# Side-chain swaps in a minibinder against a Helicobacter pylori ATP/GTP-binding protein

The target was an ATP/GTP-binding protein from Helicobacter pylori, or possibly one domain of it.

Target sequence: METHLRDFEAEAKNDVKEYCTDLRKELGKQDFASGVLSKLKNDMQNLKNQVQNKEQSIAQIDAQIKALKGIQ

Starting binder sequence: PGFRRRRELDREVDDAADALVEAARRGDRDLVDAVIDAFEEALDRSIRYRYLWLILDLAGGYEDDDDAERAVDREFDSD

A model of the two together, with the target as the first chain:
């Protein structure tokens, strides 16, 4: 479990870094159409949701482990 | 739960995202680059805070939510 927690922070920060790298490439193009701006807002919200989903998944595993220890 | 620090960090992420959309709308490349840095930093801080809470929860947690919040906030501010 502790290894999964360290993996959470590293994996989440890598996902953010990769997204920001891709974002710089996309916005470095001179063409800022309105459709690109709408996609940008959605992609930023999706990245936030992915971080939150990863956090919730680890919390669910932790809860399952605690329940099993209580059964044991 | 309604932790004040977590809400503040989430607001900083939202503010940076809004600023990025606005900078992109203007076509201001230097501003876009700077706001992307701010957005990344805000997310990294939010991830770190959430990580500290997960560590606390796995270590058995505190009985008092106020004590737990103070412990997490102290560790977060020491970084």
């Amino acid at each position: 479990m502790e290894t999964h927690l360290r993996d959470f922070e590293a994996e989440a920060k890598n996902d953010v870094k990769e997204y920001c790298t891709d974002l710089r490439k996309e916005l470095g193009k001179q063409d800022f159409a309105s459709g690109v701006l709408s996609k940008l807002k959605n992609d930023m919200q999706n990245l936030k949701n992915q971080v939150q989903n990863k956090e919730q998944s680890i919390a669910q595993i932790d809860a399952q482990i605690k329940a099993l220890k209580g059964i044991q | 739960p309604g932790f004040r620090r977590r809400r503040e960090l989430d607001r900083e992420v939202d503010d940076a995202a809004d600023a990025l959309v606005e900078a992109a709308r203007r076509g201001d490349r230097d501003l876009v680059d700077a706001v992307i840095d701010a957005f990344e930093e805000a997310l990294d801080r939010s991830i770190r805070y959430r990580y500290l809470w997960l560590i606390l929860d796995l270590a058995g947690g505190y009985e008092d939510d106020d004590d737990a919040e103070r412990a997490v906030d102290r560790e977060f501010d020491s970084d």

All structures and all changes in binding described here came from computation, and none was measured.

## Nonpolar contacts along helices 1 and 2

The first variant carried L54H in the binder's helix 2, where the leucine had rested against the target's L5, F8, E55, I58 and A59. Predicted binding was improved, and this variant became the baseline, the design against which the next swaps were judged. The histidine stayed in touch with L5, E55 and A59 and added a hydrogen bond to E55. A ring that can both pack and hydrogen-bond probably suited this partly acidic surface better than leucine did.

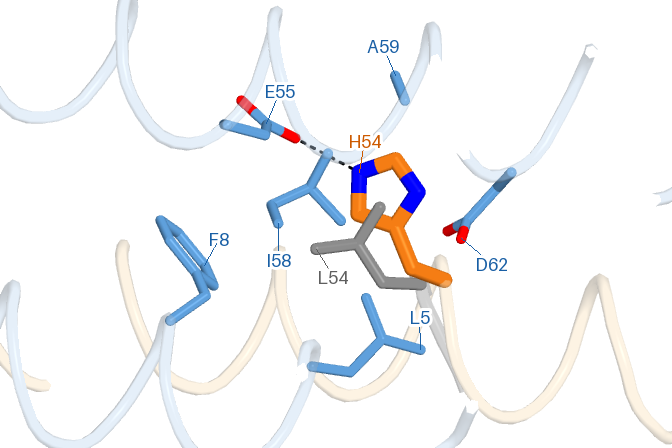
The L54H swap, with the old side chain in gray, the new one in orange, and target residues including L5, E55 and A59 in blue. Each close-up shows one of several predicted models, with close polar atoms joined by dashes; the text goes by what most predictions agree on, which may be fewer bonds.

I47A shortened a helix 2 residue that had been surrounded by the target's F8, E9, A12, K13 and V51. Computed binding went down sharply, and the swap was dropped. The binder could no longer be placed reliably on the target, presumably because a single methyl group left much of the isoleucine's space empty.

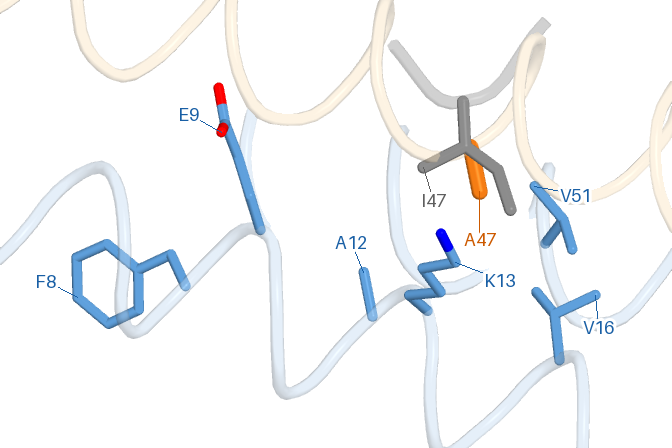
I47A among the target's F8, E9, A12, K13 and V51.

In helix 1, V13P replaced a valine that had leaned on the target's K48. This variant was expected to be a much weaker binder and was set aside. No dependable model of the complex emerged. Proline lacks the backbone NH that a helix uses for hydrogen bonding, so the cost may have come more from a distorted helix than from the side-chain contact.

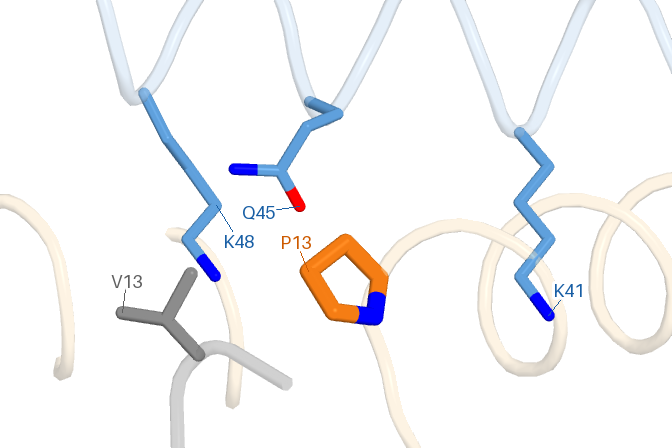
The V13P variant laid onto the baseline's pose, near the target's K41, Q45 and K48.

Y51F removed the hydroxyl from a helix 2 tyrosine lying against the target's L5, R6, F8 and E9. The swap was predicted to be highly damaging, so tyrosine stayed. The phenylalanine kept F8 and E9 but exchanged L5 and R6 for the target's K54 and I58, suggesting that the ring had settled differently. No hydrogen bond had been seen for the hydroxyl, and the contacts did not fully explain so large a loss.

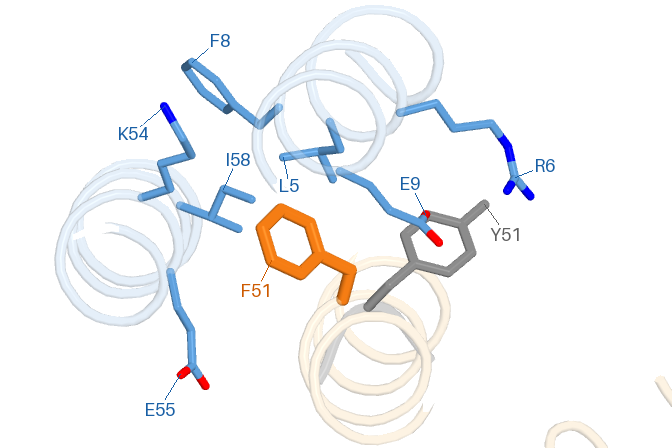
Y51F with the target's L5, R6, F8, E9, K54 and I58.

## The target's loop and the charged contacts

The binder's R29, in helix 2, had formed hydrogen bonds to the target's backbone at L27, G28 and Q30, where a helix runs into a loop. With R29Y, predicted binding was essentially unchanged, and the baseline kept its arginine. The tyrosine retained the bond to Q30, made another to the target's D31 and touched F32. One set of loop contacts apparently made up for the other.

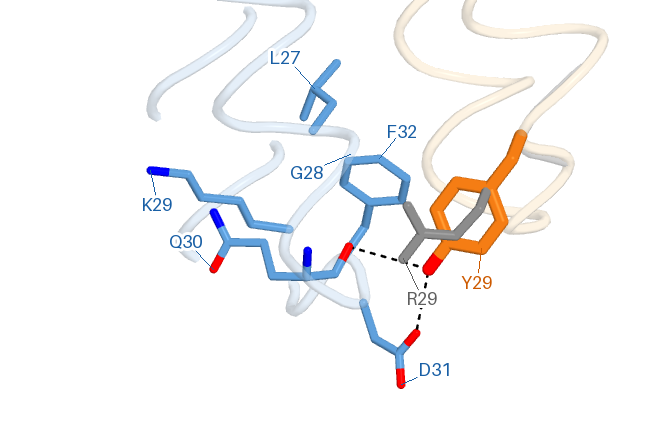
R29Y beside the target's residues L27 through F32.

D14A took away a helix 1 carboxylate that had formed a salt bridge with the target's K48. Computed binding went down, and the swap was not kept. The alanine found no lasting partner, and the binder's neighbouring V13 also lost touch with K48. A polar group at position 14 may have helped hold that flexible lysine against the helix.

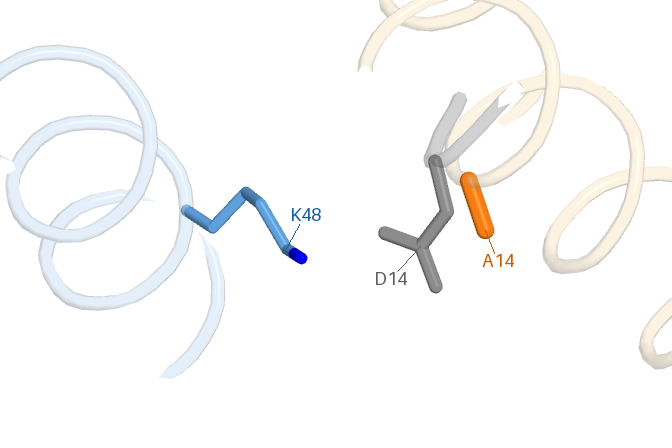
D14A opposite the target's K48.

Next came R50Y in helix 2, where the arginine had lain along the target's E55 and paired with its charge. Predicted binding was greatly reduced, leaving the baseline as it was. The variant's position on the target was uncertain. The likely difficulty was that a rigid, neutral ring could reproduce neither the salt bridge nor the flexible reach of arginine.

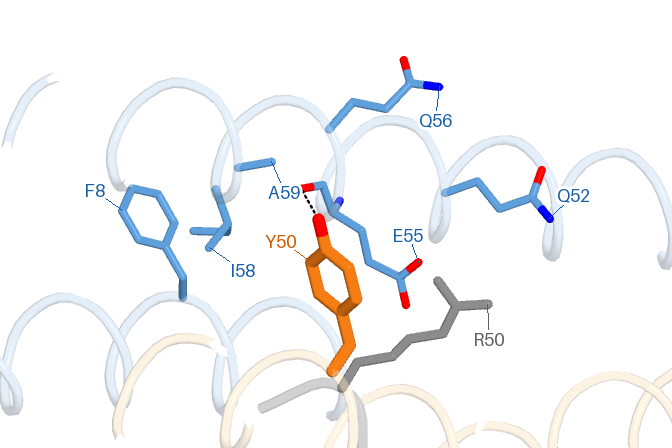
R50Y with the target's F8, Q52, E55 and I58.

## The hydrophobic face and the length of helix 2

L20K put a charge on helix 1 where leucine had touched the target's L40 and M44. The result was expected to be a far weaker binder and was discarded. Modelling gave no trustworthy bound arrangement. Burying lysine's charged tip among nonpolar side chains costs it its contact with water, which plausibly accounted for the loss.

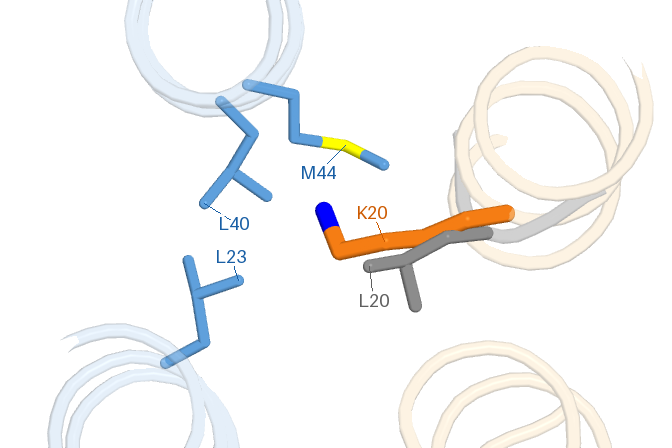
L20K facing the target's L23, L40 and M44.

One variant combined two helix 2 swaps, D33F and R48V. The binder's D33 had made a salt bridge and a backbone hydrogen bond with the target's R24, while R48 had paired with the target's E9. Computed binding fell steeply, and neither swap was carried forward. The complex could not be modelled with confidence. Removing two charge pairs at once may have been too costly, but the share of each swap could not be separated.

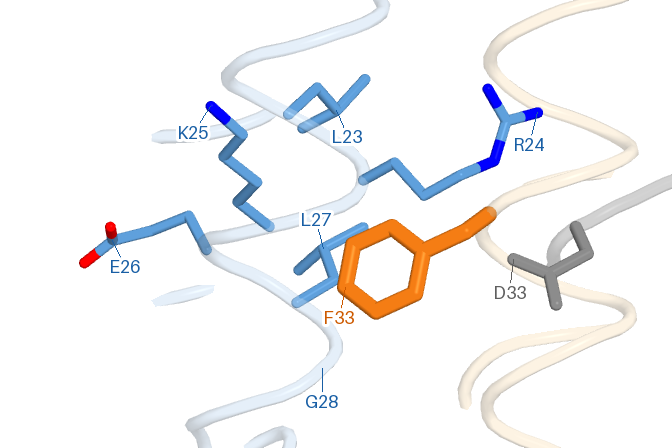
D33F near the target's L23, R24 and L27, with the variant laid onto the baseline's pose.

H54R returned to the binder's position 54, where histidine had touched the target's L5, E55 and A59 and hydrogen-bonded to E55. Predicted binding was reduced, so histidine remained. The arginine formed a salt bridge with E55 but no longer met L5 or A59. An opposite charge seemingly did not compensate for the close fit of the ring.

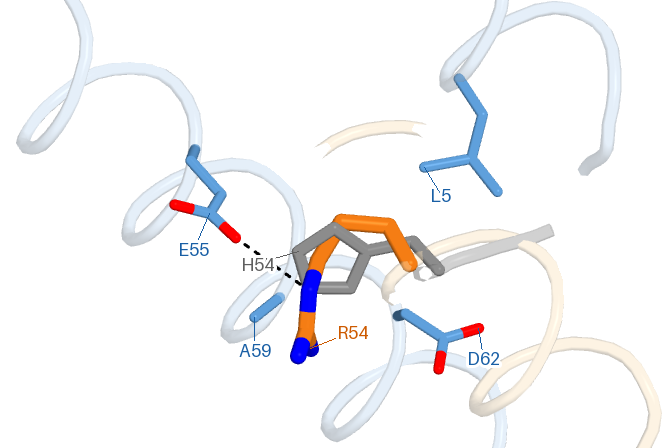
H54R with the target's L5, E55, A59 and D62.

Earlier in helix 2, I36Q replaced an isoleucine nestled against the target's C20, L23 and R24. This swap was predicted to be severely damaging and was left behind. No convincing placement of the binder was found. Glutamine's amide was probably a poor match for a patch formed by cysteine, leucine and the hydrocarbon stem of an arginine.

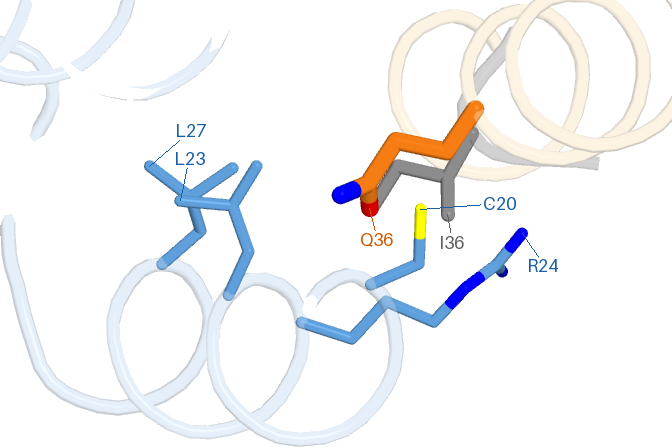
I36Q against the target's C20, L23, R24 and L27.

H54E put an acid in place of the binder's histidine, which had contacted the target's L5 and A59 and bonded to E55. Computed binding went down, and the baseline again stood. The glutamate still reached L5 and E55, but like charges now sat where the hydrogen bond had been. Taken together, the residues tried here suggested that the site favored nonpolar contact combined with a compatible polar partner for E55.

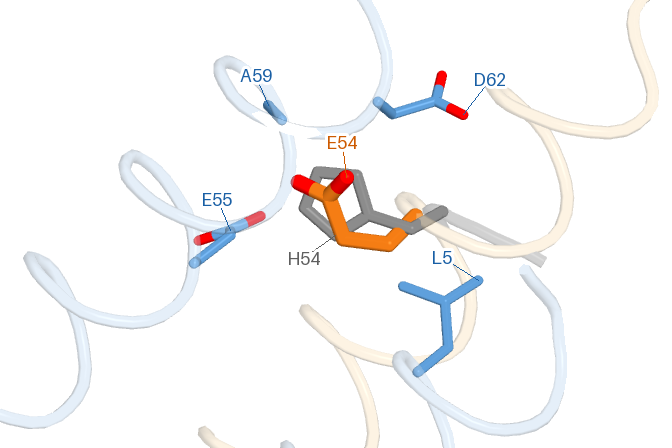
H54E with the target's L5, E55, A59 and D62.

## Helix 1 and the surface around the target's L37 and L40

A24V enlarged a helix 1 alanine whose only contact in the baseline had been the target's F32. Predicted binding was greatly improved, and the variant, now carrying L54H and A24V, became the baseline. The valine reached the target's L27, L37 and L40 as well as F32. Its two extra methyl groups most likely filled a hydrophobic hollow that alanine had left partly vacant.

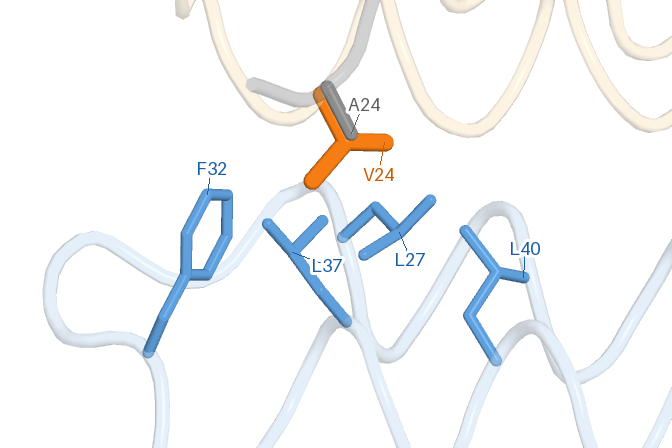
A24V among the target's L27, F32, L37 and L40.

V21F and D37Y introduced two aromatic rings together. In helix 1, V21 had touched the target's L40 and K41, and in helix 2, D37 had formed a salt bridge with the target's R24. The variant was expected to be a weaker binder, and both swaps were dropped. The phenylalanine met the target's L37, K41 and M44 but left L40, while the tyrosine only grazed R24. The altered fit, the missing salt bridge or both could have been responsible.

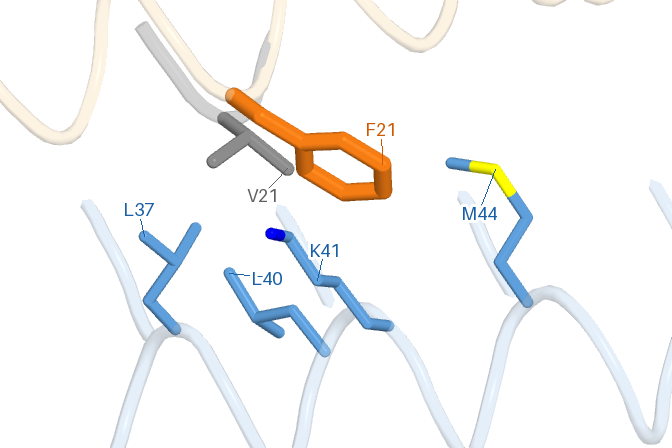
V21F with the target's L37, L40, K41 and M44.

Another pair, V21D and E40F, changed the same valine beside the target's L40 and K41, along with a helix 2 glutamate that had lain against the target's V16 and C20. Computed binding dropped a long way, and neither swap was retained. The models did not settle on a reliable complex. A carboxylate beside leucine could have been costly to bury, and a bulky ring could have crowded the helices, but this variant did not distinguish the two.

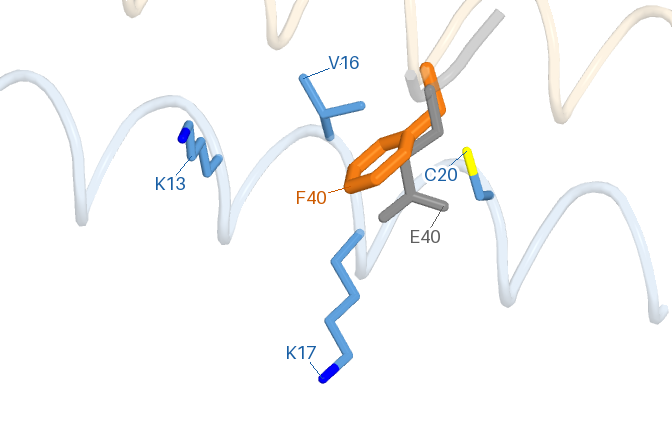
E40F near the target's K13, V16, K17 and C20.

## Around the target's R24, K48 and L27

D33E lengthened by one carbon the helix 2 acid that had held the target's R24 through a salt bridge and a backbone hydrogen bond. The swap was predicted to be tolerated, with no clear gain, and the baseline kept aspartate. The new glutamate had no persistent contact with the target, but the binder's E40 took up a salt bridge with R24. A nearby acid thus appeared able to stand in for D33.

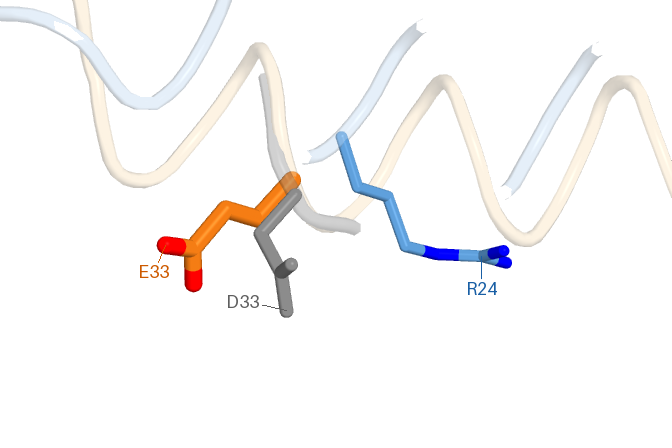
D33E and the target's R24.

In helix 1, D14Q exchanged the acid paired with the target's K48 for a neutral amide. Predicted binding stayed about the same, and the swap was not adopted. The glutamine formed a hydrogen bond to K48. Set beside the loss with alanine, this suggested that the lysine needed a polar partner here, though not necessarily a charged one.

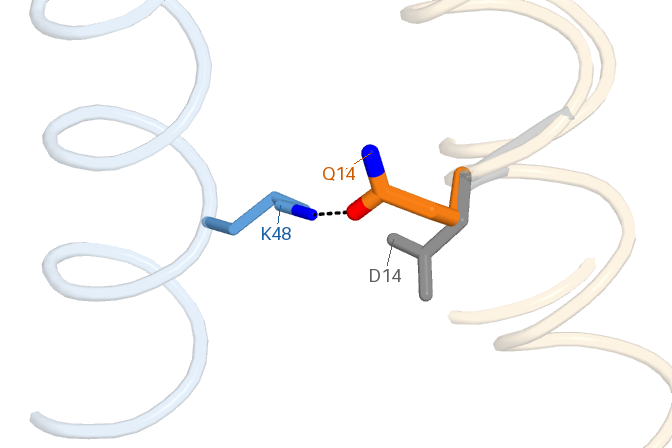
D14Q opposite the target's K48.

I36N placed a short amide at the helix 2 position where isoleucine had contacted the target's C20, L23 and R24. Computed binding went down heavily, so isoleucine was retained. The asparagine made a hydrogen bond to the backbone of C20 but gave up the nonpolar contacts. Since glutamine had fared similarly, the trouble probably lay in polarity more than in length.

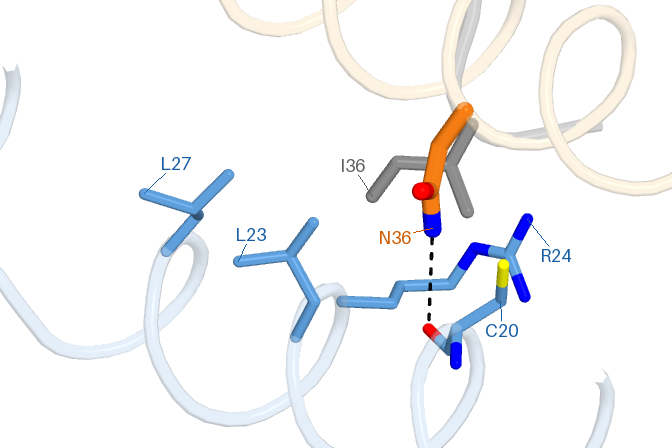
I36N against the target's C20, L23, R24 and L27.

V32L and A68L came together. The valine, in helix 2, had touched the target's L27, whereas the alanine, in helix 3, had made no regular contact with the target. The pair was predicted to be advantageous, and both swaps entered the baseline. The binder's L32 kept L27 and also reached the target's F32, while L68 remained out of contact. Fuller coverage of the hydrophobic patch was a plausible reason, but an effect of L68 on the binder's own fold could not be excluded, as neither swap was tried alone.

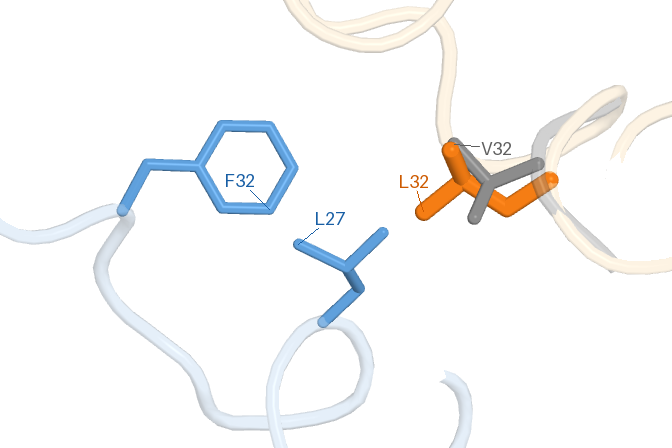
V32L beside the target's L27 and F32.

## The whole interface

The best design overall carried A24V, V32L, L54H and A68L. It was expected to be a much stronger binder than the starting design, and its interface was modelled with confidence.

Final binder sequence: PGFRRRRELDREVDDAADALVEAVRRGDRDLLDAVIDAFEEALDRSIRYRYLWHILDLAGGYEDDDDLERAVDREFDSD

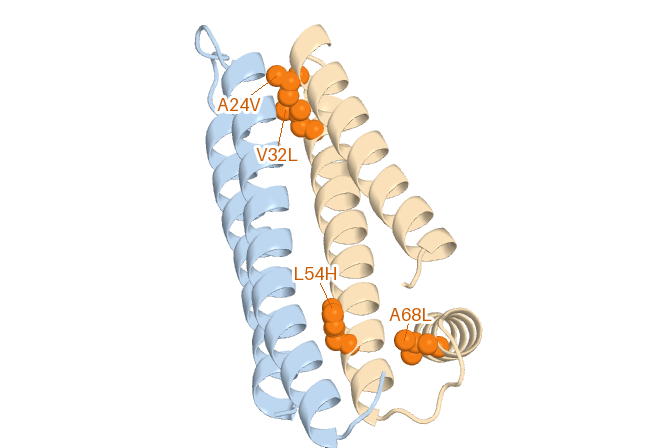
The final complex, with the target in pale blue, the binder in pale orange and the side chains that differ from the start as orange spheres.

The predictions favored a binder that met this target with closely fitting nonpolar side chains on helices 1 and 2. The clearest gain came from valine at binder position 24, within the cluster of the target's L27, F32, L37 and L40. Leucine at 32 bordered the same patch, though it was favored only as tested, together with leucine at 68. Leucine at 20, isoleucine at 36 and 47, and tyrosine at 51 appeared to carry much of the interface, since every replacement tried there sharply reduced predicted binding.

Among polar contacts, the predictions favored arginine at binder position 50 and histidine at 54, both facing the target's E55, and an acid or amide at 14 for the target's K48. There was some freedom at binder positions 29 and 33, which accepted tyrosine and glutamate respectively. Binder positions 21, 37, 40 and 48 were changed only in pairs that lowered computed binding, so their original residues remained the safer choice, with their individual importance unresolved.

The changes to avoid, by these predictions, were charges or amides at the nonpolar positions 20 and 36, a small side chain at 47, proline within helix 1, loss of the hydroxyl at 51, and removal of the polar partners at 14 and 50. At position 54, neither arginine nor glutamate matched histidine, which combined a hydrogen bond to the target's E55 with contact to the nonpolar surface around it.